# Substitutions in a minibinder against a DinB family protein

The target was a DinB family protein from Actinomycetes.

Target sequence: MASPGPVTRDLLETFDDVHSRTFACLDGLTDTEYLWEPVASCMTLRADTNGVFRADPRPAGDVRPAPFTTIAWRIWHIGADCLRGYGRFFEDESQSGDRHLWPGTATEGIQMLADDWSRFRNRVEALGDDRLLQPIGPRAGAYGHESYLLLALHALDEAAHHGAELGVLRDLYHHGFAA

Starting binder: MSLDELEEKFRERFPGEEALEVFAEVRELIEELGEDNKDPLDDLYDEWLERLGEEEGEEVFDWLFFFLLWQRH

Here is the predicted structure of the unmutated complex.
């Protein structure tokens, strides 16, 4: 296999650093922490009558302060909402599944996030420098002139942003925060 | 880009009456639920394929989903 070009290399090295930091902060996460509600009325994962867990939808946009979330909801948001959302626009992938399905246990949720992360990383790597620097094209609608590189950077920004939030939530939990 | 700017470009690409009705419906949902809320579009996908046909419906879905996805910073 040929070495990746410098754009792909630098992009993937940054993704890999974010991955390492995020998953290090999830080490040892228990189900109690995963579903811990730091404040009342968090967005979280809820089981239906069949025991299938789903992430809560966002409420109408005028609620203040914005609802808080569990760690589980944030993990789902990174994986299904962000990485899969941006991943949809690489190649001809047009599958729509139920984006709200997510595991109700920490171990399974972390594994699903790892799988979503790996799939996204593989799509970026497969494009290579030349394609990364090209426009996304008509599927991106009014944004068709934007490069695949910028699309990947949006995903990186979301992953780093929300990964840091997981660290803060775990710090609050371990310091005995109770609202 | 703003929702007004998106509408201008959408009208240029999809001038048909049915597609413009779909956009008007989505505009109302976005104004009620927020520009970073993609959840309503998932429920409308199959309906749009019926109303617009598979090719145009899929393209319309991709346009609107990408707009909402891109608003998240």
């Amino acid at each position: 296999m040929a070495s990746p070009g410098p754009v792909t290399r630098d992009l993937l090295e940054t993704f890999d650093d974010v991955h390492s930091r995020t998953f290090a902060c999830l080490d040892g996460l228990t189900d109690t922490e995963y579903l811990w509600e730091p404040v009342a009325s968090c967005m979280t994962l809820r089981a239906d009558t069949n025991g299938v867990f789903r992430a809560d939808p966002r409420p109408a946009g005028d609620v203040r302060p914005a609802p808080f979330t569990t760690i589980a909801w944030r993990i789902w948001h990174i994986g299904a909402d962000c990485l899969r959302g941006y991943g949809r626009f690489f190649e001809d992938e047009s599958q729509s599944g139920d984006r709200h399905l997510w595991p109700g246990t920490a171990t399974e949720g972390i594994q699903m996030l790892a799988d979503d992360w790996s799939r996204f990383r593989n799509r970026v790597e497969a494009l290579g420098d030349d394609r990364l620097l090209q426009p996304i094209g008509p599927r991106a609608g009014a944004y068709g002139h934007e490069s695949y590189l910028l699309l990947a950077l949006h995903a990186l920004d979301e992953a780093a942003h929300h990964g840091a939030e997981l660290g803060v939530l775990r710090d609050l939990y371990h310091h005995g925060f109770a609202a | 880009m703003s929702l007004d700017e998106l509408e201008e470009k959408f009208r240029e690409r999809f001038p048909g009456e049915e597609a413009l009705e779909v956009f008007a419906e989505v505009r109302e949902l976005i104004e009620e639920l927020g520009e970073d809320n993609k959840d309503p579009l998932d429920d409308l996908y199959d309906e749009w394929l019926e109303r617009l046909g598979e090719e145009e419906g899929e393209e319309v879905f991709d346009w609107l989903f990408f707009f909402l996805l891109w608003q998240r910073h």

All structures and binding outcomes here were computed, and none was measured.

## Helix 4 and the surface around target R88 and F89

Trial 1 changed the binder's F to Y at position 61 and F to L at position 66. F61 had rested against target R88, and F66 against a hydrophobic patch of target F89, I136, A140, Y143 and L151. Predicted binding was reduced relative to the parent, meaning the best design so far, here the starting binder. Y61 stayed on R88, while L66 gained Y86 but lost I136 and L151. Leucine may have filled the patch less well, though either substitution could have been responsible.

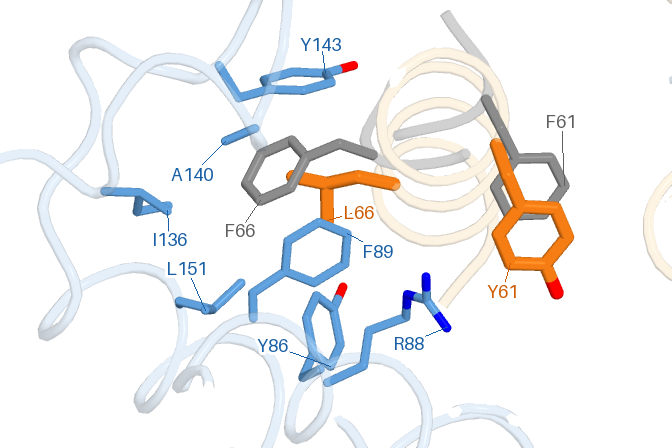
F to L at position 66 and F to Y at position 61 near target R88, F89, I136 and L151, with old side chains gray, new ones orange and target residues blue. Only one of the repeated predictions is pictured each time, with dashes for its possible hydrogen bonds; some don't hold up in repeat predictions, and the text doesn't count them.

Trial 2 substituted D to Y at position 62, where the aspartate had formed salt bridges with target R88 and R139 and touched F89. This reduced predicted binding. Y62 lay against F89 and hydrogen-bonded to R139, but the salt bridges were gone, and binder F61 left R88. A site flanked by arginines probably favored a negative charge.

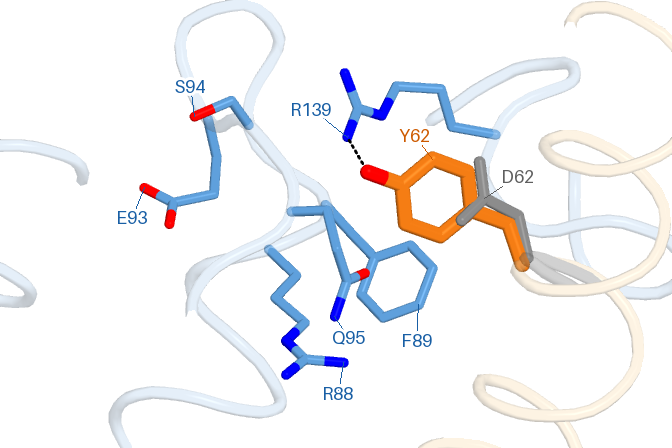
D to Y at position 62, with target R88, F89 and R139.

Trial 3 made V to I at position 60, a helix 4 residue with no persistent contact with the target. Predicted binding was essentially unchanged, and the parent was retained. I60 also stayed clear of the target, so its extra methyl group presumably had little to act on.

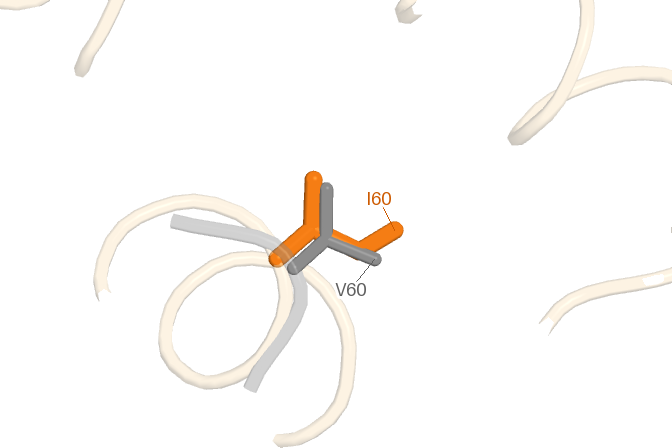
V to I at position 60, with no target residue near enough to draw.

Trial 4 paired F to L at position 61 with Q to M at position 71. F61 had leaned on target R88, and Q71 had hydrogen-bonded to target Y143. Predicted binding was greatly reduced, and the binder could not be placed reliably on the target. Losing either the ring against the arginine or the amide's hydrogen bond might have mattered, but there were no dependable contacts to show which.

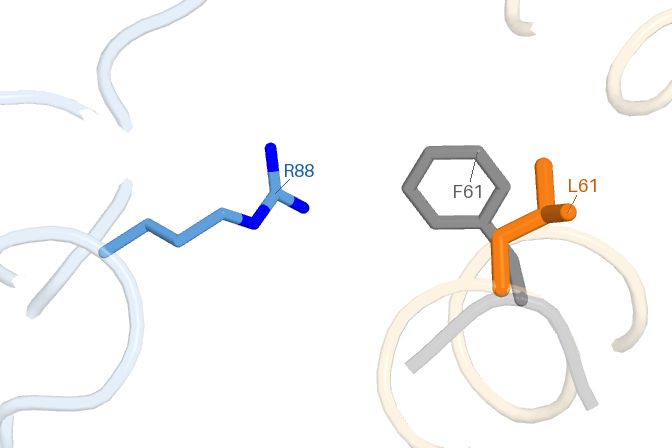
F to L at position 61, beside target R88.

## The ends of the binder and its contacts near target R58 and G141

Trial 5 combined K to H at position 9 with H to S at position 73. K9, in helix 1, had touched target A142, and the C-terminal H73 had only grazed target E158. The pair improved predicted binding, and this design became the parent. H9 remained on A142, while S73 hydrogen-bonded to target H77 and, through its backbone, to E158. A small polar residue may have let the chain end settle closer, although its effect was not separated from that of H9.

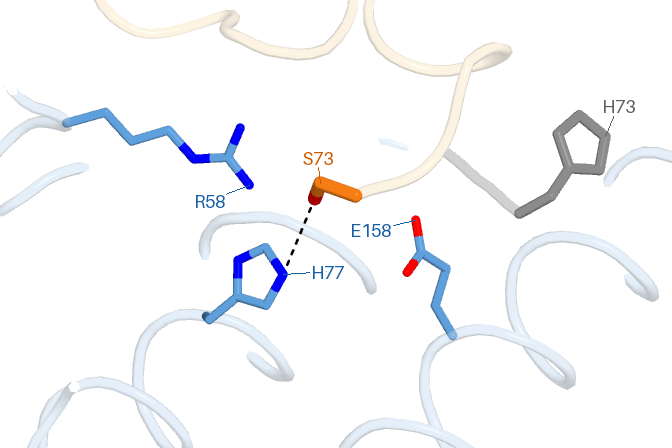
H to S at position 73 with target R58, H77 and E158, the old binder overlaid on the new pose.

Trial 6 introduced W to R at position 63 and W to Q at position 70, both in helix 4. W63 had covered target G141, and W70 had spread across target Y143, E146, L150, L151 and H154. A large reduction in predicted binding followed, with no trustworthy model of the complex. Exchanging broad aromatic rings for flexible polar chains probably removed much of the hydrophobic contact, though neither substitution could be blamed individually.

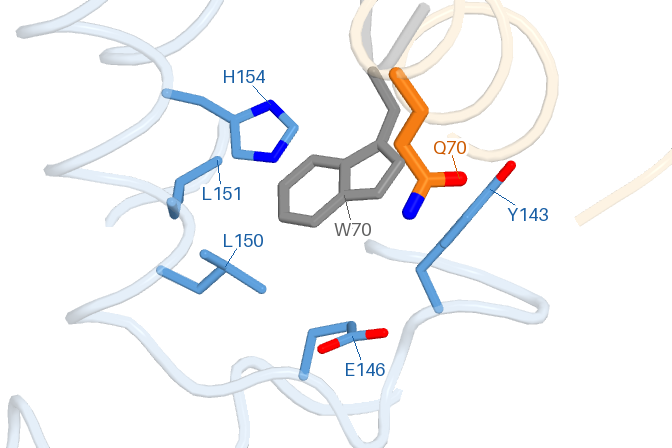
W to Q at position 70 with target Y143, L150, L151 and H154, the variant overlaid on the earlier design's pose.

Trial 7 changed N to Y at position 37 and D to I at position 39. N37, in the loop before helix 3, had touched target R58. D39 had contacted target P57, formed a salt bridge with R99, and hydrogen-bonded to H100 and the R58 backbone. Predicted binding was sharply reduced. Y37 only brushed P57, I39 held no lasting contact, and binder D36 lost its salt bridge to R58. Isoleucine could not replace the carboxylate's polar bonds, a plausible cause, but the bulky tyrosine may also have disturbed the loop.

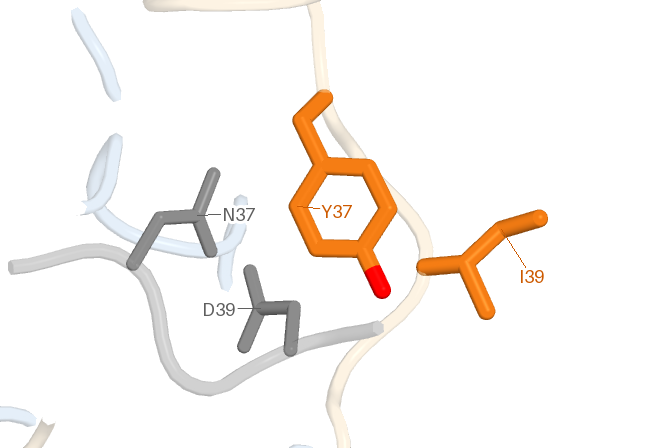
D to I at position 39 and N to Y at position 37, the old binder overlaid on the new pose, with no target residue within drawing range.

Trial 8 made M to Q at position 1 and D to N at position 36. M1 had lain against target A142 and Y143, with a backbone hydrogen bond to the latter, and D36 had formed a salt bridge with target R58. Predicted binding stayed about the same, so neither was carried forward. Q1 barely reached Y143 and N36 barely reached R58, while binder W63 gained a hydrogen bond to the target P138 backbone. The lost contacts may have contributed little, or the new bond may have offset them.

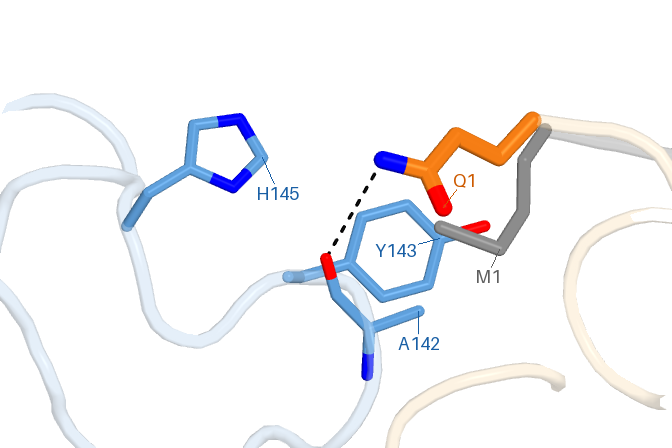
M to Q at position 1, with target A142, Y143 and H145.

Trial 9 substituted W to F at position 63, where the tryptophan had sat on target G141. Predicted binding was improved, and F63 joined the parent. The new ring kept the G141 contact, and binder R13 in helix 1 now met target P138 and hydrogen-bonded to its backbone. The smaller ring may have made room for that arginine while still covering the glycine.

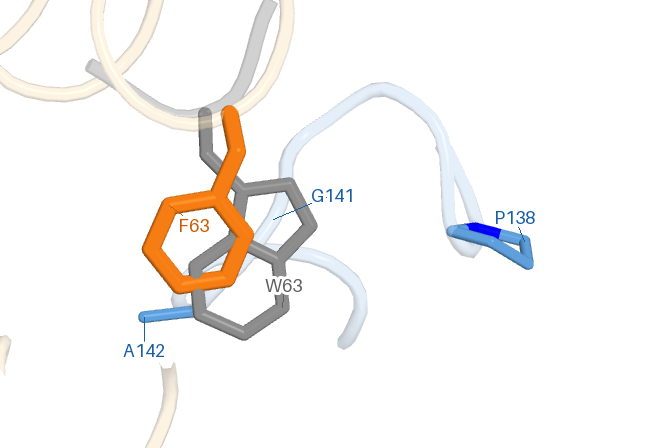
W to F at position 63, with target P138, G141 and A142.

## The middle of helix 4

Trial 10 changed F to H at position 66, the residue nestled among target F89, I136, A140, Y143 and L151. Predicted binding was reduced by a wide margin. H66 hydrogen-bonded to the backbones of target R88 and R139 but left I136, Y143 and L151, and binder R13 lost P138. The polar ring seemed to have traded hydrophobic burial for bonds that did not make up for it.

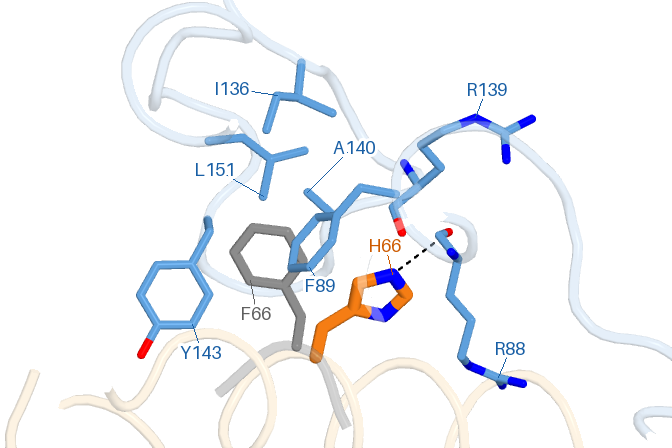
F to H at position 66, with target R88, F89, I136, R139, Y143 and L151.

Trial 11 made F to Y at position 66, starting again from the phenylalanine on that hydrophobic patch. The substitution reduced predicted binding. Y66 kept the same neighbors and added target Y86, so its own contacts did not explain the result. The hydroxyl may have been costly to bury or may have crowded the site, since binder W70 lost contact with target L151.

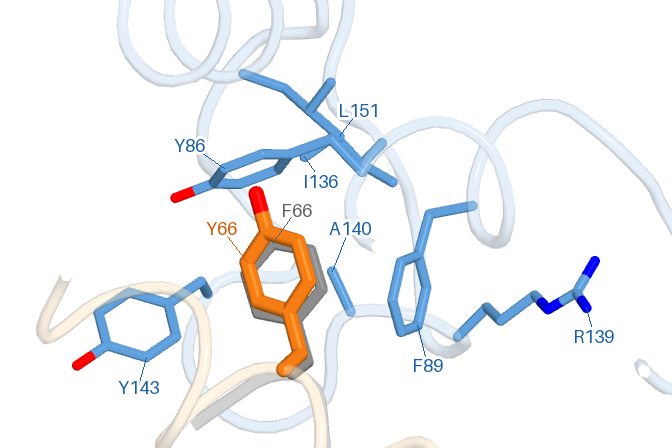
F to Y at position 66, with target Y86, F89, I136, Y143 and L151.

Trial 12 substituted D to T at position 62, the aspartate bridging target R88 and R139. Predicted binding was reduced. T62 touched F89 and R139 without salt bridges, and binder F61 again lost R88. With both a small and a large neutral residue faring worse here, charge probably mattered more than size.

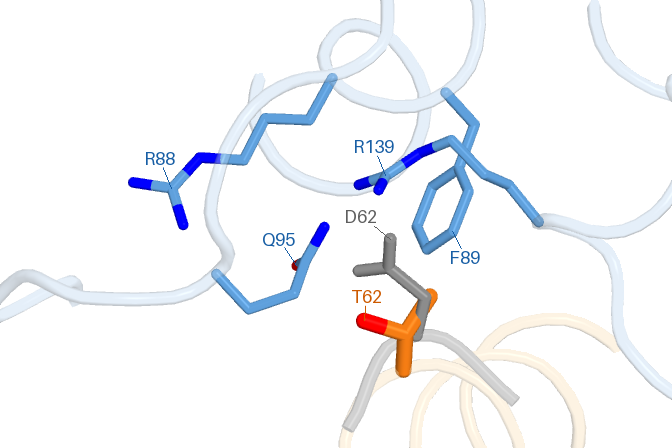
D to T at position 62, with target R88, F89, Q95 and R139.

## Helix 3 and the approach to it

Trial 13 changed K to L at position 38. The lysine had formed a salt bridge with target D81 while lying against the like-charged target R99. Predicted binding was reduced with the leucine. L38 still touched R99 but could not pair with D81, and binder D36 lost its bonds to target R58. The attraction to D81 apparently outweighed any repulsion from R99, and may have helped position the adjoining loop.

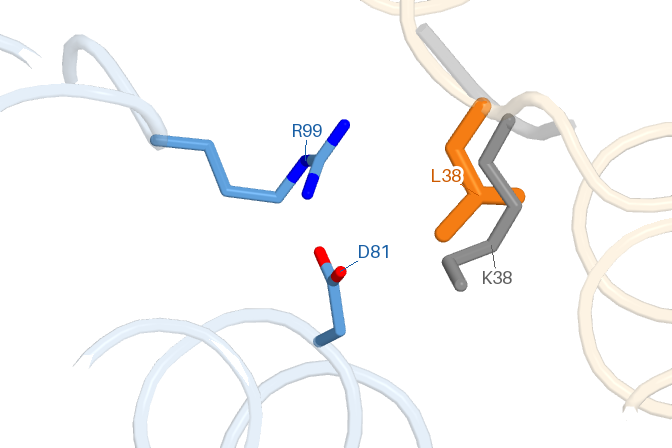
K to L at position 38, with target D81 and R99.

Trial 14 combined E to H at position 32 with D to E at position 36. E32, in helix 2, had just reached target G61, and D36 had held target R58 through a salt bridge and a backbone hydrogen bond. The pair greatly reduced predicted binding. Neither new residue kept a stable contact, and binder K38 and D39 lost target D81 and P57, respectively. Since the D36 salt bridge had been lost at little apparent cost in trial 8, a shift of this whole segment was the likelier cause, and either substitution could have triggered it.

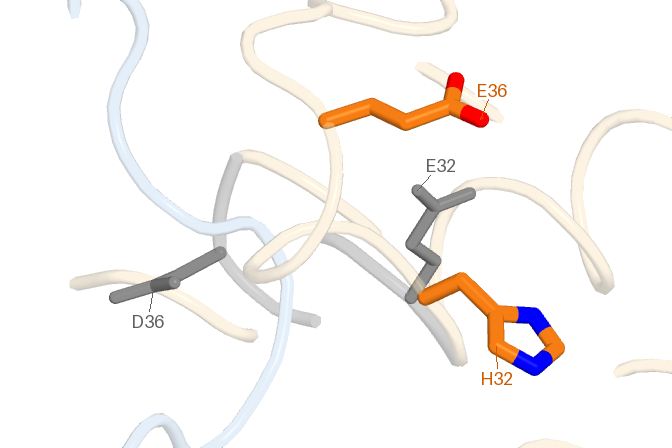
D to E at position 36 and E to H at position 32, the old binder overlaid on the new pose, with no target residue close enough to show.

## Helices 2 and 4

Trial 15 made W to F at position 70, where the indole had spanned target Y143, E146, L150, L151 and H154. A reduction in predicted binding followed. F70 kept Y143, L150 and H154 but no longer reached E146 or L151. Unlike position 63, this broad site appeared to need the larger ring.

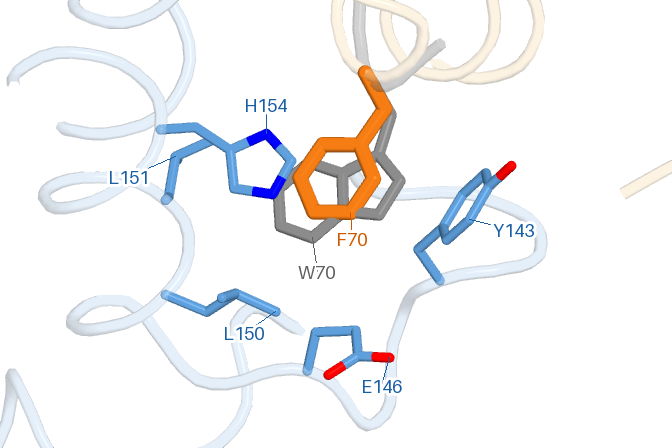
W to F at position 70, with target Y143, E146, L150, L151 and H154.

Trial 16 substituted L to H at position 33, a helix 2 residue that had touched target A60. Predicted binding was improved, and H33 was carried into the parent. It stayed on A60, while binder N37 gained contact with target R58 and binder D42 hydrogen-bonded to target H100. Its own contact did not account for the gain, which may have come from better seating of the neighboring loop and helix 3.

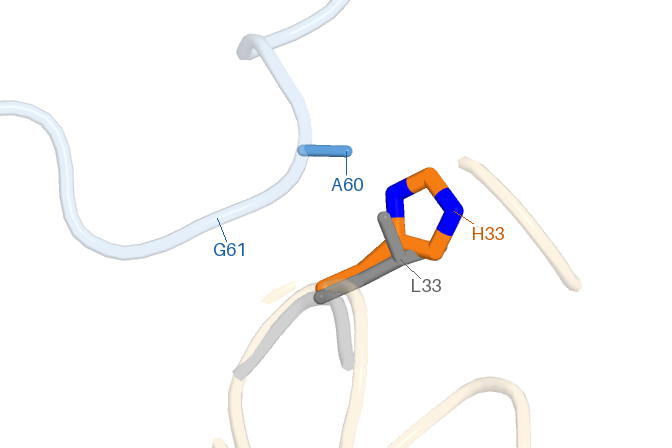
L to H at position 33, with target A60 and G61.

Trial 17 changed W to D at position 70, taking the indole from its place against target Y143, E146, L150, L151 and H154. Predicted binding was heavily reduced. D70 hydrogen-bonded to Y143 and H154 but abandoned the leucines and E146, and binder Q71 lost its bond to Y143. A short, charged side chain probably left the hydrophobic surface uncovered, and may also have been repelled by E146.

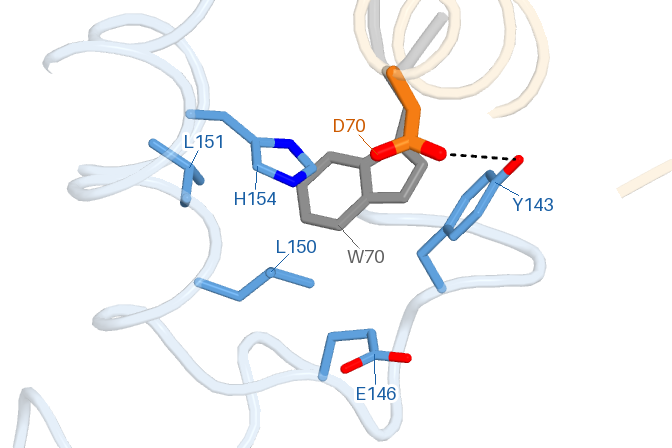
W to D at position 70, with target Y143, E146, L150, L151 and H154.

Trial 18 paired F to M at position 63 with L to V at position 69. F63 had covered target G141, and L69 had contacted target G85, Y86 and F89, with a backbone hydrogen bond to Y86. Together they reduced predicted binding. Both new residues kept those contacts, but binder R13 lost target P138 and binder F66 lost target I136. Methionine may have supported R13 less well, or the shorter, β-branched valine may have suited the helix poorly; the trial could not tell these apart.

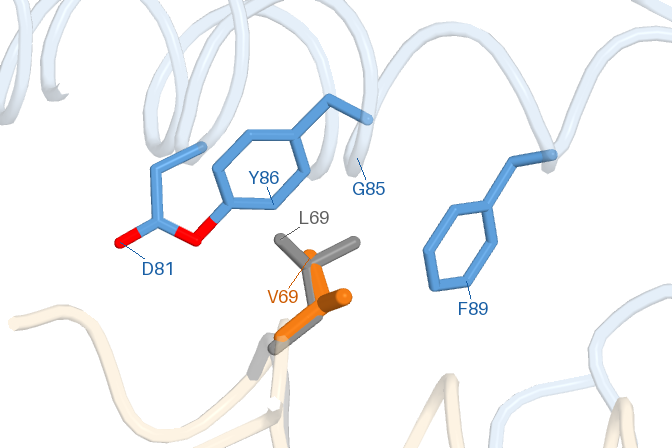
L to V at position 69, with target D81, G85, Y86 and F89.

## The interface as a whole

The best design came from trial 16. It carried K to H at position 9, L to H at position 33, W to F at position 63 and H to S at position 73. Its predicted binding was greatly improved over the start, and its interface was modelled with confidence.

Final binder: MSLDELEEHFRERFPGEEALEVFAEVRELIEEHGEDNKDPLDDLYDEWLERLGEEEGEEVFDFLFFFLLWQRS

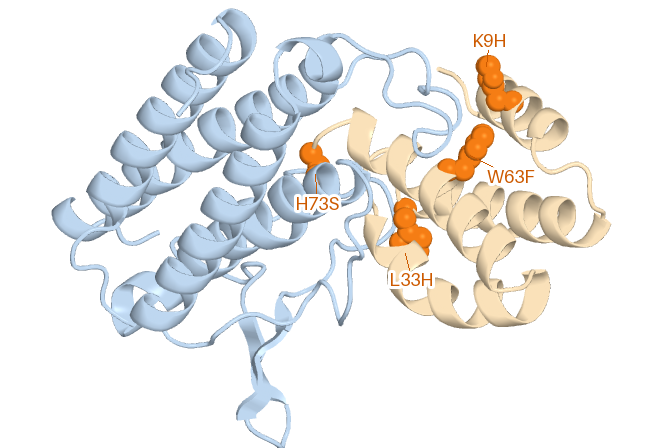
The final complex, with the target pale blue, the binder pale orange and side chains that differ from the start shown as orange spheres.

The predictions favored a hydrophobic face on binder helix 4, with phenylalanine at position 66 against target F89, I136, Y143 and L151, and tryptophan at position 70 across Y143, L150, L151 and H154. Polar replacements at either position reduced predicted binding even when they made new hydrogen bonds, and phenylalanine seemed too small at 70. Over target G141, position 63 did better with phenylalanine than tryptophan.

Around this core, the predictions favored complementary charges: aspartate at binder position 62 for target R88 and R139, and lysine at 38 for target D81. Neutral replacements at these positions looked worth avoiding. Evidence for keeping binder D39 near target R99 and H100, along with F61, L69 and Q71 on helix 4, was weaker because it came from paired substitutions. At the edges, the predictions favored histidine at binder position 33 and, as a pair, histidine at 9 with serine at 73, where the small polar residue could reach target H77 and E158.